Q: The target is large ribosomal subunit protein uL10 from Desulfotalea psychrophila, possibly just one domain of it: MNRDDKAALVSQLNDSFGRAKLSVVADYCGLKVSELQQIRIELKGCDSEIRVAKNTLLKRAADGTGTAVLADDFTGTTAVITSYSDPVGPAKVLTQFAGGHEKFVIRSAALEGEKIGVDRLEALAKLPSREVLLGQLLSTWNNVPTGLVRVLSGVPRTFVYGLQALKDQKEQEGK

The starting binder is a nanobody, numbered sequentially along its chain: EVQLVESGGGLVQAGGSLRLSCVASGIFSDDLLMAWYRQPPGNERDWVATIFDDETDYADSVKGRFTVSRDNAKNTLYLQMNSLEPEDTATYYCWDFFFNIWGQGTLVTVSS

A: All structures and outcomes here are computational predictions, not laboratory measurements.

Q: What does F to H at position 97, in the binder's CDR3, do?

A: Predicted binding is much weaker. F97 lies against the target's L36, R40, I50, R51 and V52, with its backbone hydrogen-bonded to R40. With histidine, no reliable binding pose emerges. A smaller, more polar ring probably suits this largely hydrophobic patch poorly.

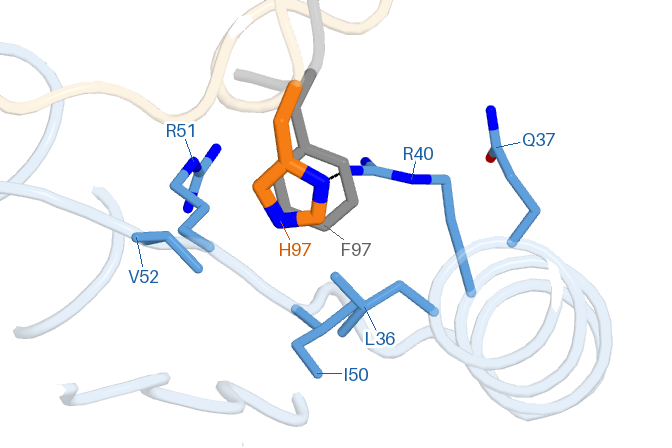
F to H at position 97, with the old side chain gray, the new one orange, and target residues including L36, R40 and V52 blue. These views use one predicted model apiece and draw its polar contacts as dashes; some don't hold up in repeat predictions, and the text doesn't count them.

Q: What about D to N at position 30, D to Y at 31, F to Y at 52 and F to W at 98?

A: That design ranks far below the start and has no dependable pose. It removes the charge that lets binder D31 form salt bridges with target K6 and K54, and enlarges F98, which rests against target L9, L13 and R51. Either could hurt, but the four effects can't be separated.

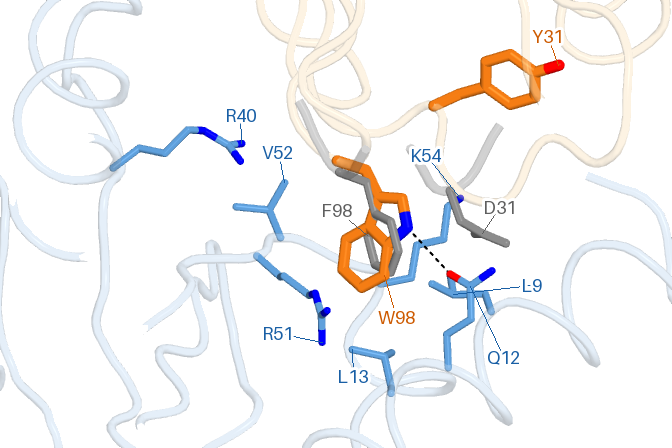
F to W at position 98 and D to Y at 31, with target L9, L13, R51 and K54.

Q: And D to G at position 30, L to Y at both 32 and 33, and F to P at 97?

A: These are predicted to impair binding severely, leaving the binder's placement uncertain. The three original CDR1 residues only graze the target, whereas F97 is deeply engaged. Proline removes its aromatic ring and constrains the backbone, so it is a plausible culprit, though not an isolated one.

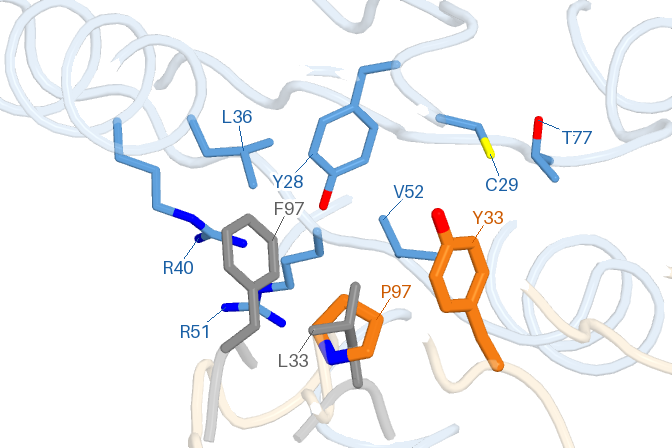
F to P at position 97 and L to Y at 33, with target Y28, L36, R40 and V52.

Q: How does the binder fare with F to R at position 28, S to N at 29, L to A at 32 and F to W at 52?

A: It ranks much lower, with no trustworthy pose. Of the replaced residues, only F52 presses against the target, at V52. Tryptophan may be too bulky there, or the other mutations may reshape CDR1.

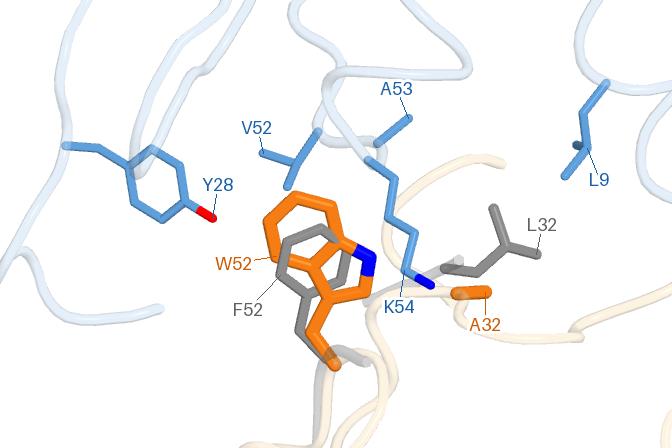
F to W at position 52 and L to A at 32, laid onto the earlier design's pose beside target L9, V52 and K54.

Q: Take I to D at position 27, L to F at 33, F to R at 98 and F to I at 99. What happens?

A: The set is predicted to destabilize the complex greatly, and no clear pose remains. Binder I27, F98 and F99 all lean on target L9. Putting charges at two of those positions probably spoils a hydrophobic cluster, and the new arginine may also repel target R51.

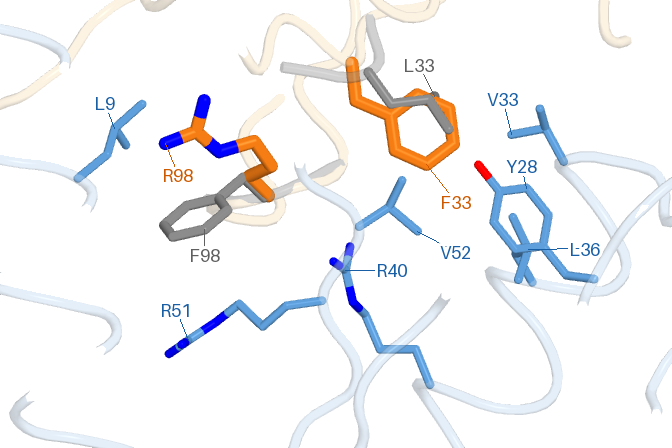
F to R at position 98 and L to F at 33, laid onto the earlier design's pose near target L9, V33 and R51.

Q: What about F to L at position 97 alone?

A: It is expected to hurt badly, so the start remains the best design so far. Leucine is hydrophobic too, yet it yields no reliable pose. This suggests that the patch around target L36, I50 and V52 needs phenylalanine's size and flat shape as well as its nonpolar character.

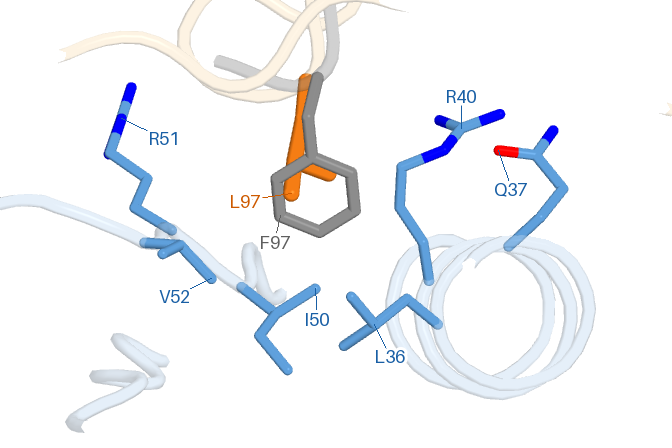
F to L at position 97, with target L36, R40, I50 and V52.

Q: And F to N at position 28, in CDR1?

A: This ranks higher and becomes the best design so far. F28 only brushes target D5, and N28 brushes D5 and K6. Elsewhere, binder F52 gains packing against target K54, while D31 stops packing there and I27 leaves target A8. A polar side chain may suit these charged neighbors better, though such faint contacts don't settle the reason.

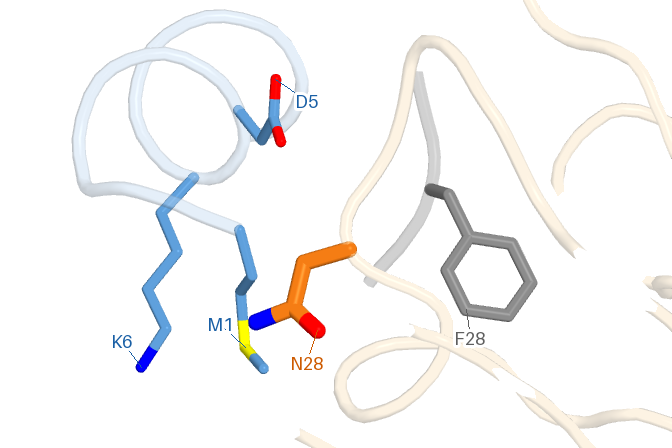
F to N at position 28, with target M1, D5 and K6.

Q: Keeping N28, what comes of L to A at position 33, F to H at 52, F to Y at 98 and N to Y at 100?

A: Predicted binding is far weaker, and the binder shifts. Its H52 forms hydrogen bonds with target Y28 and the backbone of A53. However, position 98 gives up target L9, Q12, L13, R51 and A53 for M1, and binder I27, D31 and W95 each lose packing. The new bonds apparently can't make up for that.

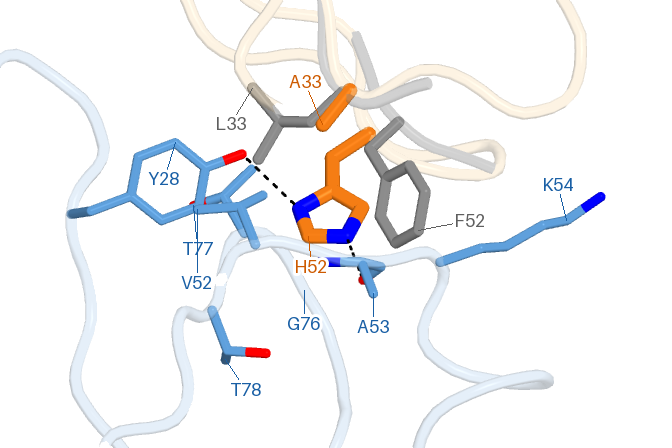
F to H at position 52 and L to A at 33, with the old binder laid onto the new pose near target Y28, A53 and T77.

Q: What about N to V at position 28, L to I at 32, L to M at 33 and E to N at 55?

A: Together they are predicted to improve binding, and all four carry forward. Binder V28 settles against target M1 and K6, and M33 reaches target Y28 and L36, where leucine met V52. I32 stays marginal, and position 55 has no lasting contact.

Binder D57 gains a salt bridge to target K32, D31 trades its salt bridge to target K54 for a hydrogen bond between their backbones, and N100 loses its hydrogen bond to target R40. Fuller CDR1 packing may explain the gain, but no single mutation can claim it.

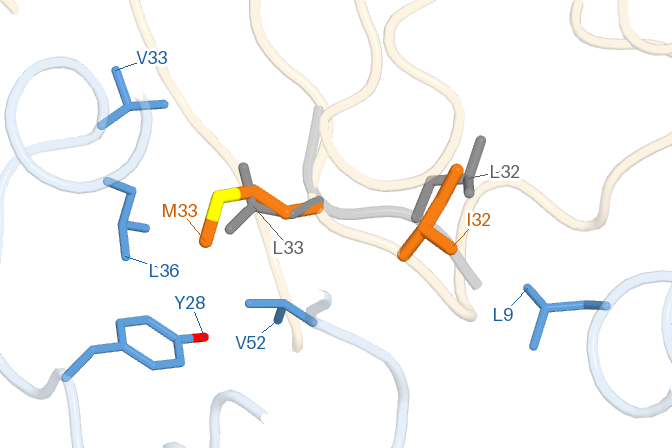
L to M at position 33 and L to I at 32, with target L9, Y28, L36 and V52.

Q: What does D to E at position 54, in CDR2, do?

A: Predicted binding is essentially unchanged, and the binder keeps D54. Neither side chain holds a contact with the target, and both carry the same charge.

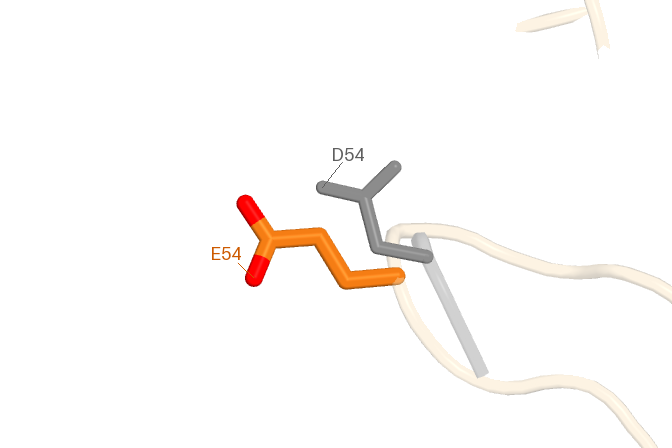
D to E at position 54, with no target residue near enough to draw.

Q: And G to S at position 26, S to I at 29, M to Y at 33 and N to D at 100?

A: Predicted binding is stronger, making this the best design so far. Binder Y33 covers target V33, L36 and V52, where methionine met Y28 and L36, and binder V28 gains contact with target D5. Positions 26 and 100 still only skim the surface, and 29 has no stable partner. The broad ring plausibly fills the hydrophobic patch better, although the other mutations may contribute.

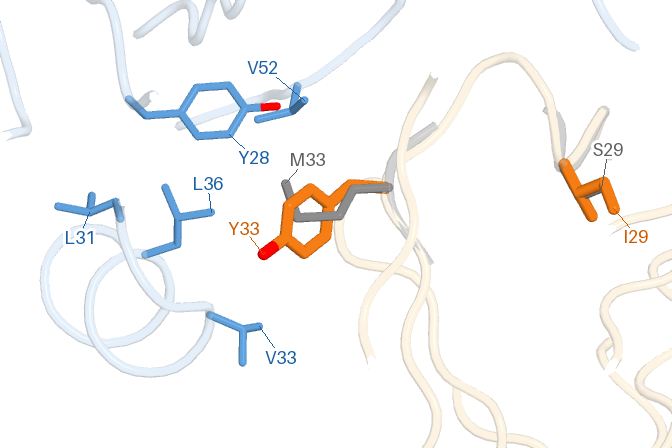
M to Y at position 33 and S to I at 29, with target Y28, V33, L36 and V52.

Q: On that design, what does F to Y at position 98 do?

A: It ranks far lower. Tyrosine keeps phenylalanine's contacts with target L9, L13, R51 and A53 and adds a hydrogen bond to Q12. Binder F97 loses target Q37, while T50 gains target V33. These contacts don't explain so large a drop, though partly burying a hydroxyl may cost more than its bond repays.

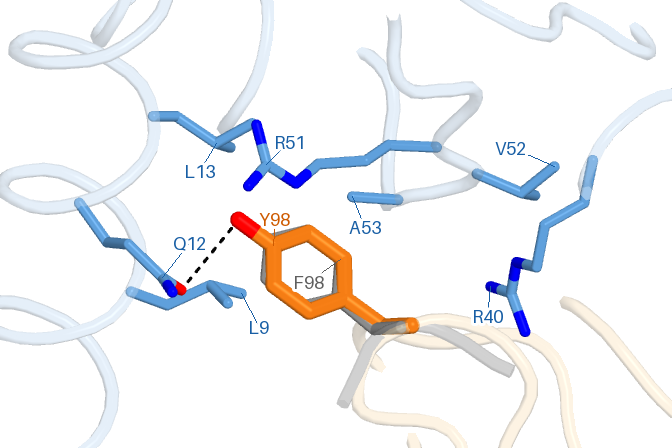
F to Y at position 98, with target L9, Q12, L13 and R51.

Q: How about W to R at position 95, in CDR3?

A: That is predicted to destabilize the complex sharply. W95 rests on V33 and Q37 in a target helix, and arginine gives no credible pose. It replaces a broad ring with a flexible, positive side chain, probably unwelcome near the target's hydrophobic V33 and positive R40.

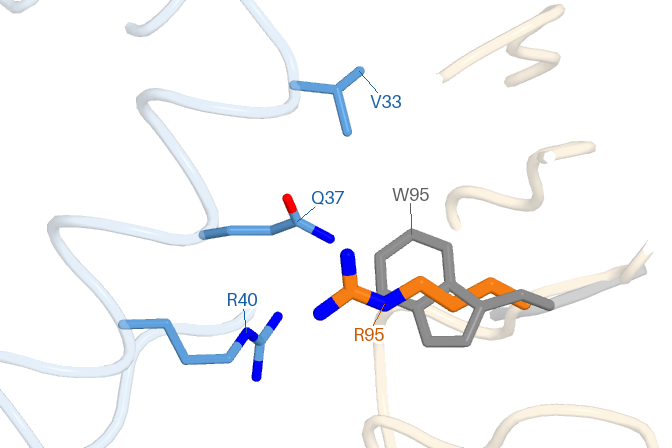
W to R at position 95, with target V33, Q37 and R40.

Q: And D to L at position 57, in CDR2?

A: The design ranks much lower, and its pose is unresolved. Binder D57 forms a salt bridge with target K32. Leucine is roughly similar in shape but uncharged, so losing that pairing is the likely cause.

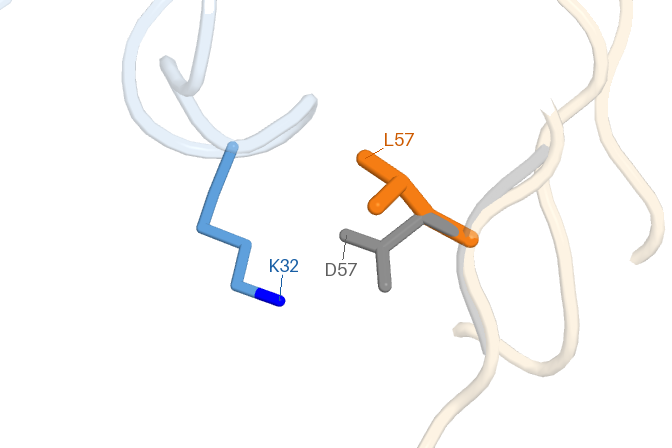
D to L at position 57, laid onto the earlier design's pose beside target K32.

Q: What does F to H at position 97 do in the best design so far?

A: As in the starting design, it is expected to hurt greatly. F97 here contacts target L36, Q37, R40, I50 and V52, and histidine again leaves no reliable pose. The gains elsewhere don't seem to make this phenylalanine dispensable.

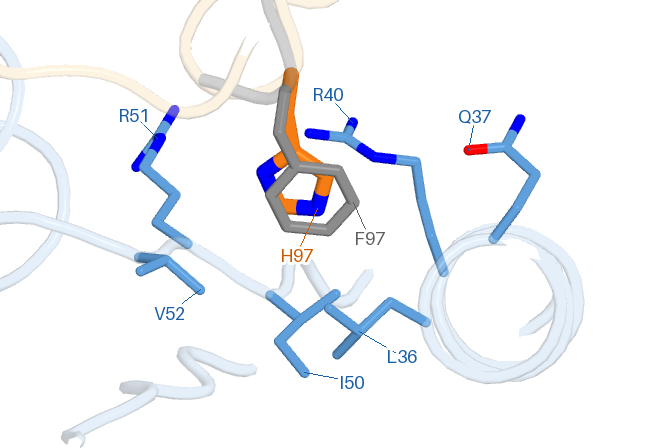
F to H at position 97, with target L36, Q37, R40, I50 and V52.

Q: What about I to L at position 27, D to S at 30, I to W at 32 and D to V at 53?

A: Predicted binding is much weaker, with no convincing placement. Binder D30 now forms a salt bridge with target K54, and D53 lies at that lysine's edge, so two nearby negative charges disappear. I27 and I32 touch the target only lightly, but tryptophan could crowd the loop. The blame can't be assigned to one mutation.

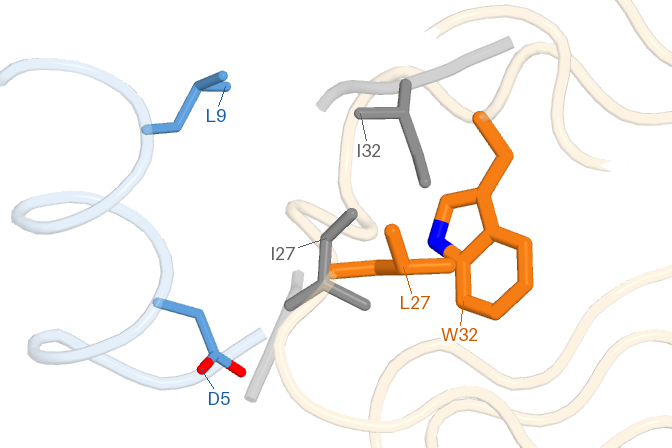
I to L at position 27 and I to W at 32, with target D5 and L9.

Q: And V to T at position 28, D to Y at 31, Y to S at 33 and D to V at 57?

A: They are predicted to impair binding heavily, and no dependable pose results. The binder gives up the acids that pair with target K6 and K32, along with the ring covering target V33, L36 and V52. Those losses probably add up.

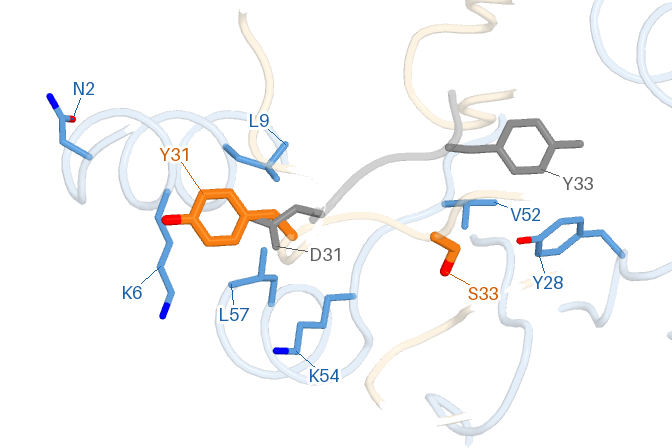
D to Y at position 31 and Y to S at 33, with target K6, V52 and L57.

Q: Which design is best overall?

A: The one that introduces Y33, which ranks far higher than the start. In all, it carries G to S at position 26, F to V at 28, S to I at 29, L to I at 32, L to Y at 33, E to N at 55 and N to D at 100.

Its sequence is: EVQLVESGGGLVQAGGSLRLSCVASSIVIDDIYMAWYRQPPGNERDWVATIFDDNTDYADSVKGRFTVSRDNAKNTLYLQMNSLEPEDTATYYCWDFFFDIWGQGTLVTVSS

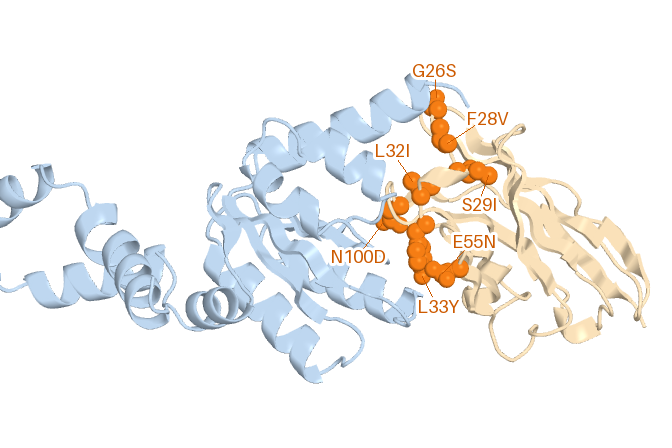
The whole final complex, with the target pale blue, the binder pale orange and side chains that differ from the start as orange spheres.

Q: What does this target want from a binder?

A: The predictions favor an aromatic core. In CDR3, that means F97 against target L36, R40, I50 and V52, F98 against target L9, L13 and R51, and W95 against target V33 and Q37. Binder Y33, F52 and framework W47 extend the packing over target V33 and V52, while V28 and F99 rest on the helical stretch from target D5 to Q12.

Around that core, they favor acids facing lysines: binder D30, D31 and D57 pair with target K54, K6 and K32, respectively, although only D57 is probed alone.

They argue against removing those charges, putting arginine at 95, or making even conservative swaps such as leucine at 97 or tyrosine at 98. An added hydrogen bond is no guarantee of stronger predicted binding. Every design that ranks higher alters CDR1 while keeping the CDR3 aromatics and those three acids intact.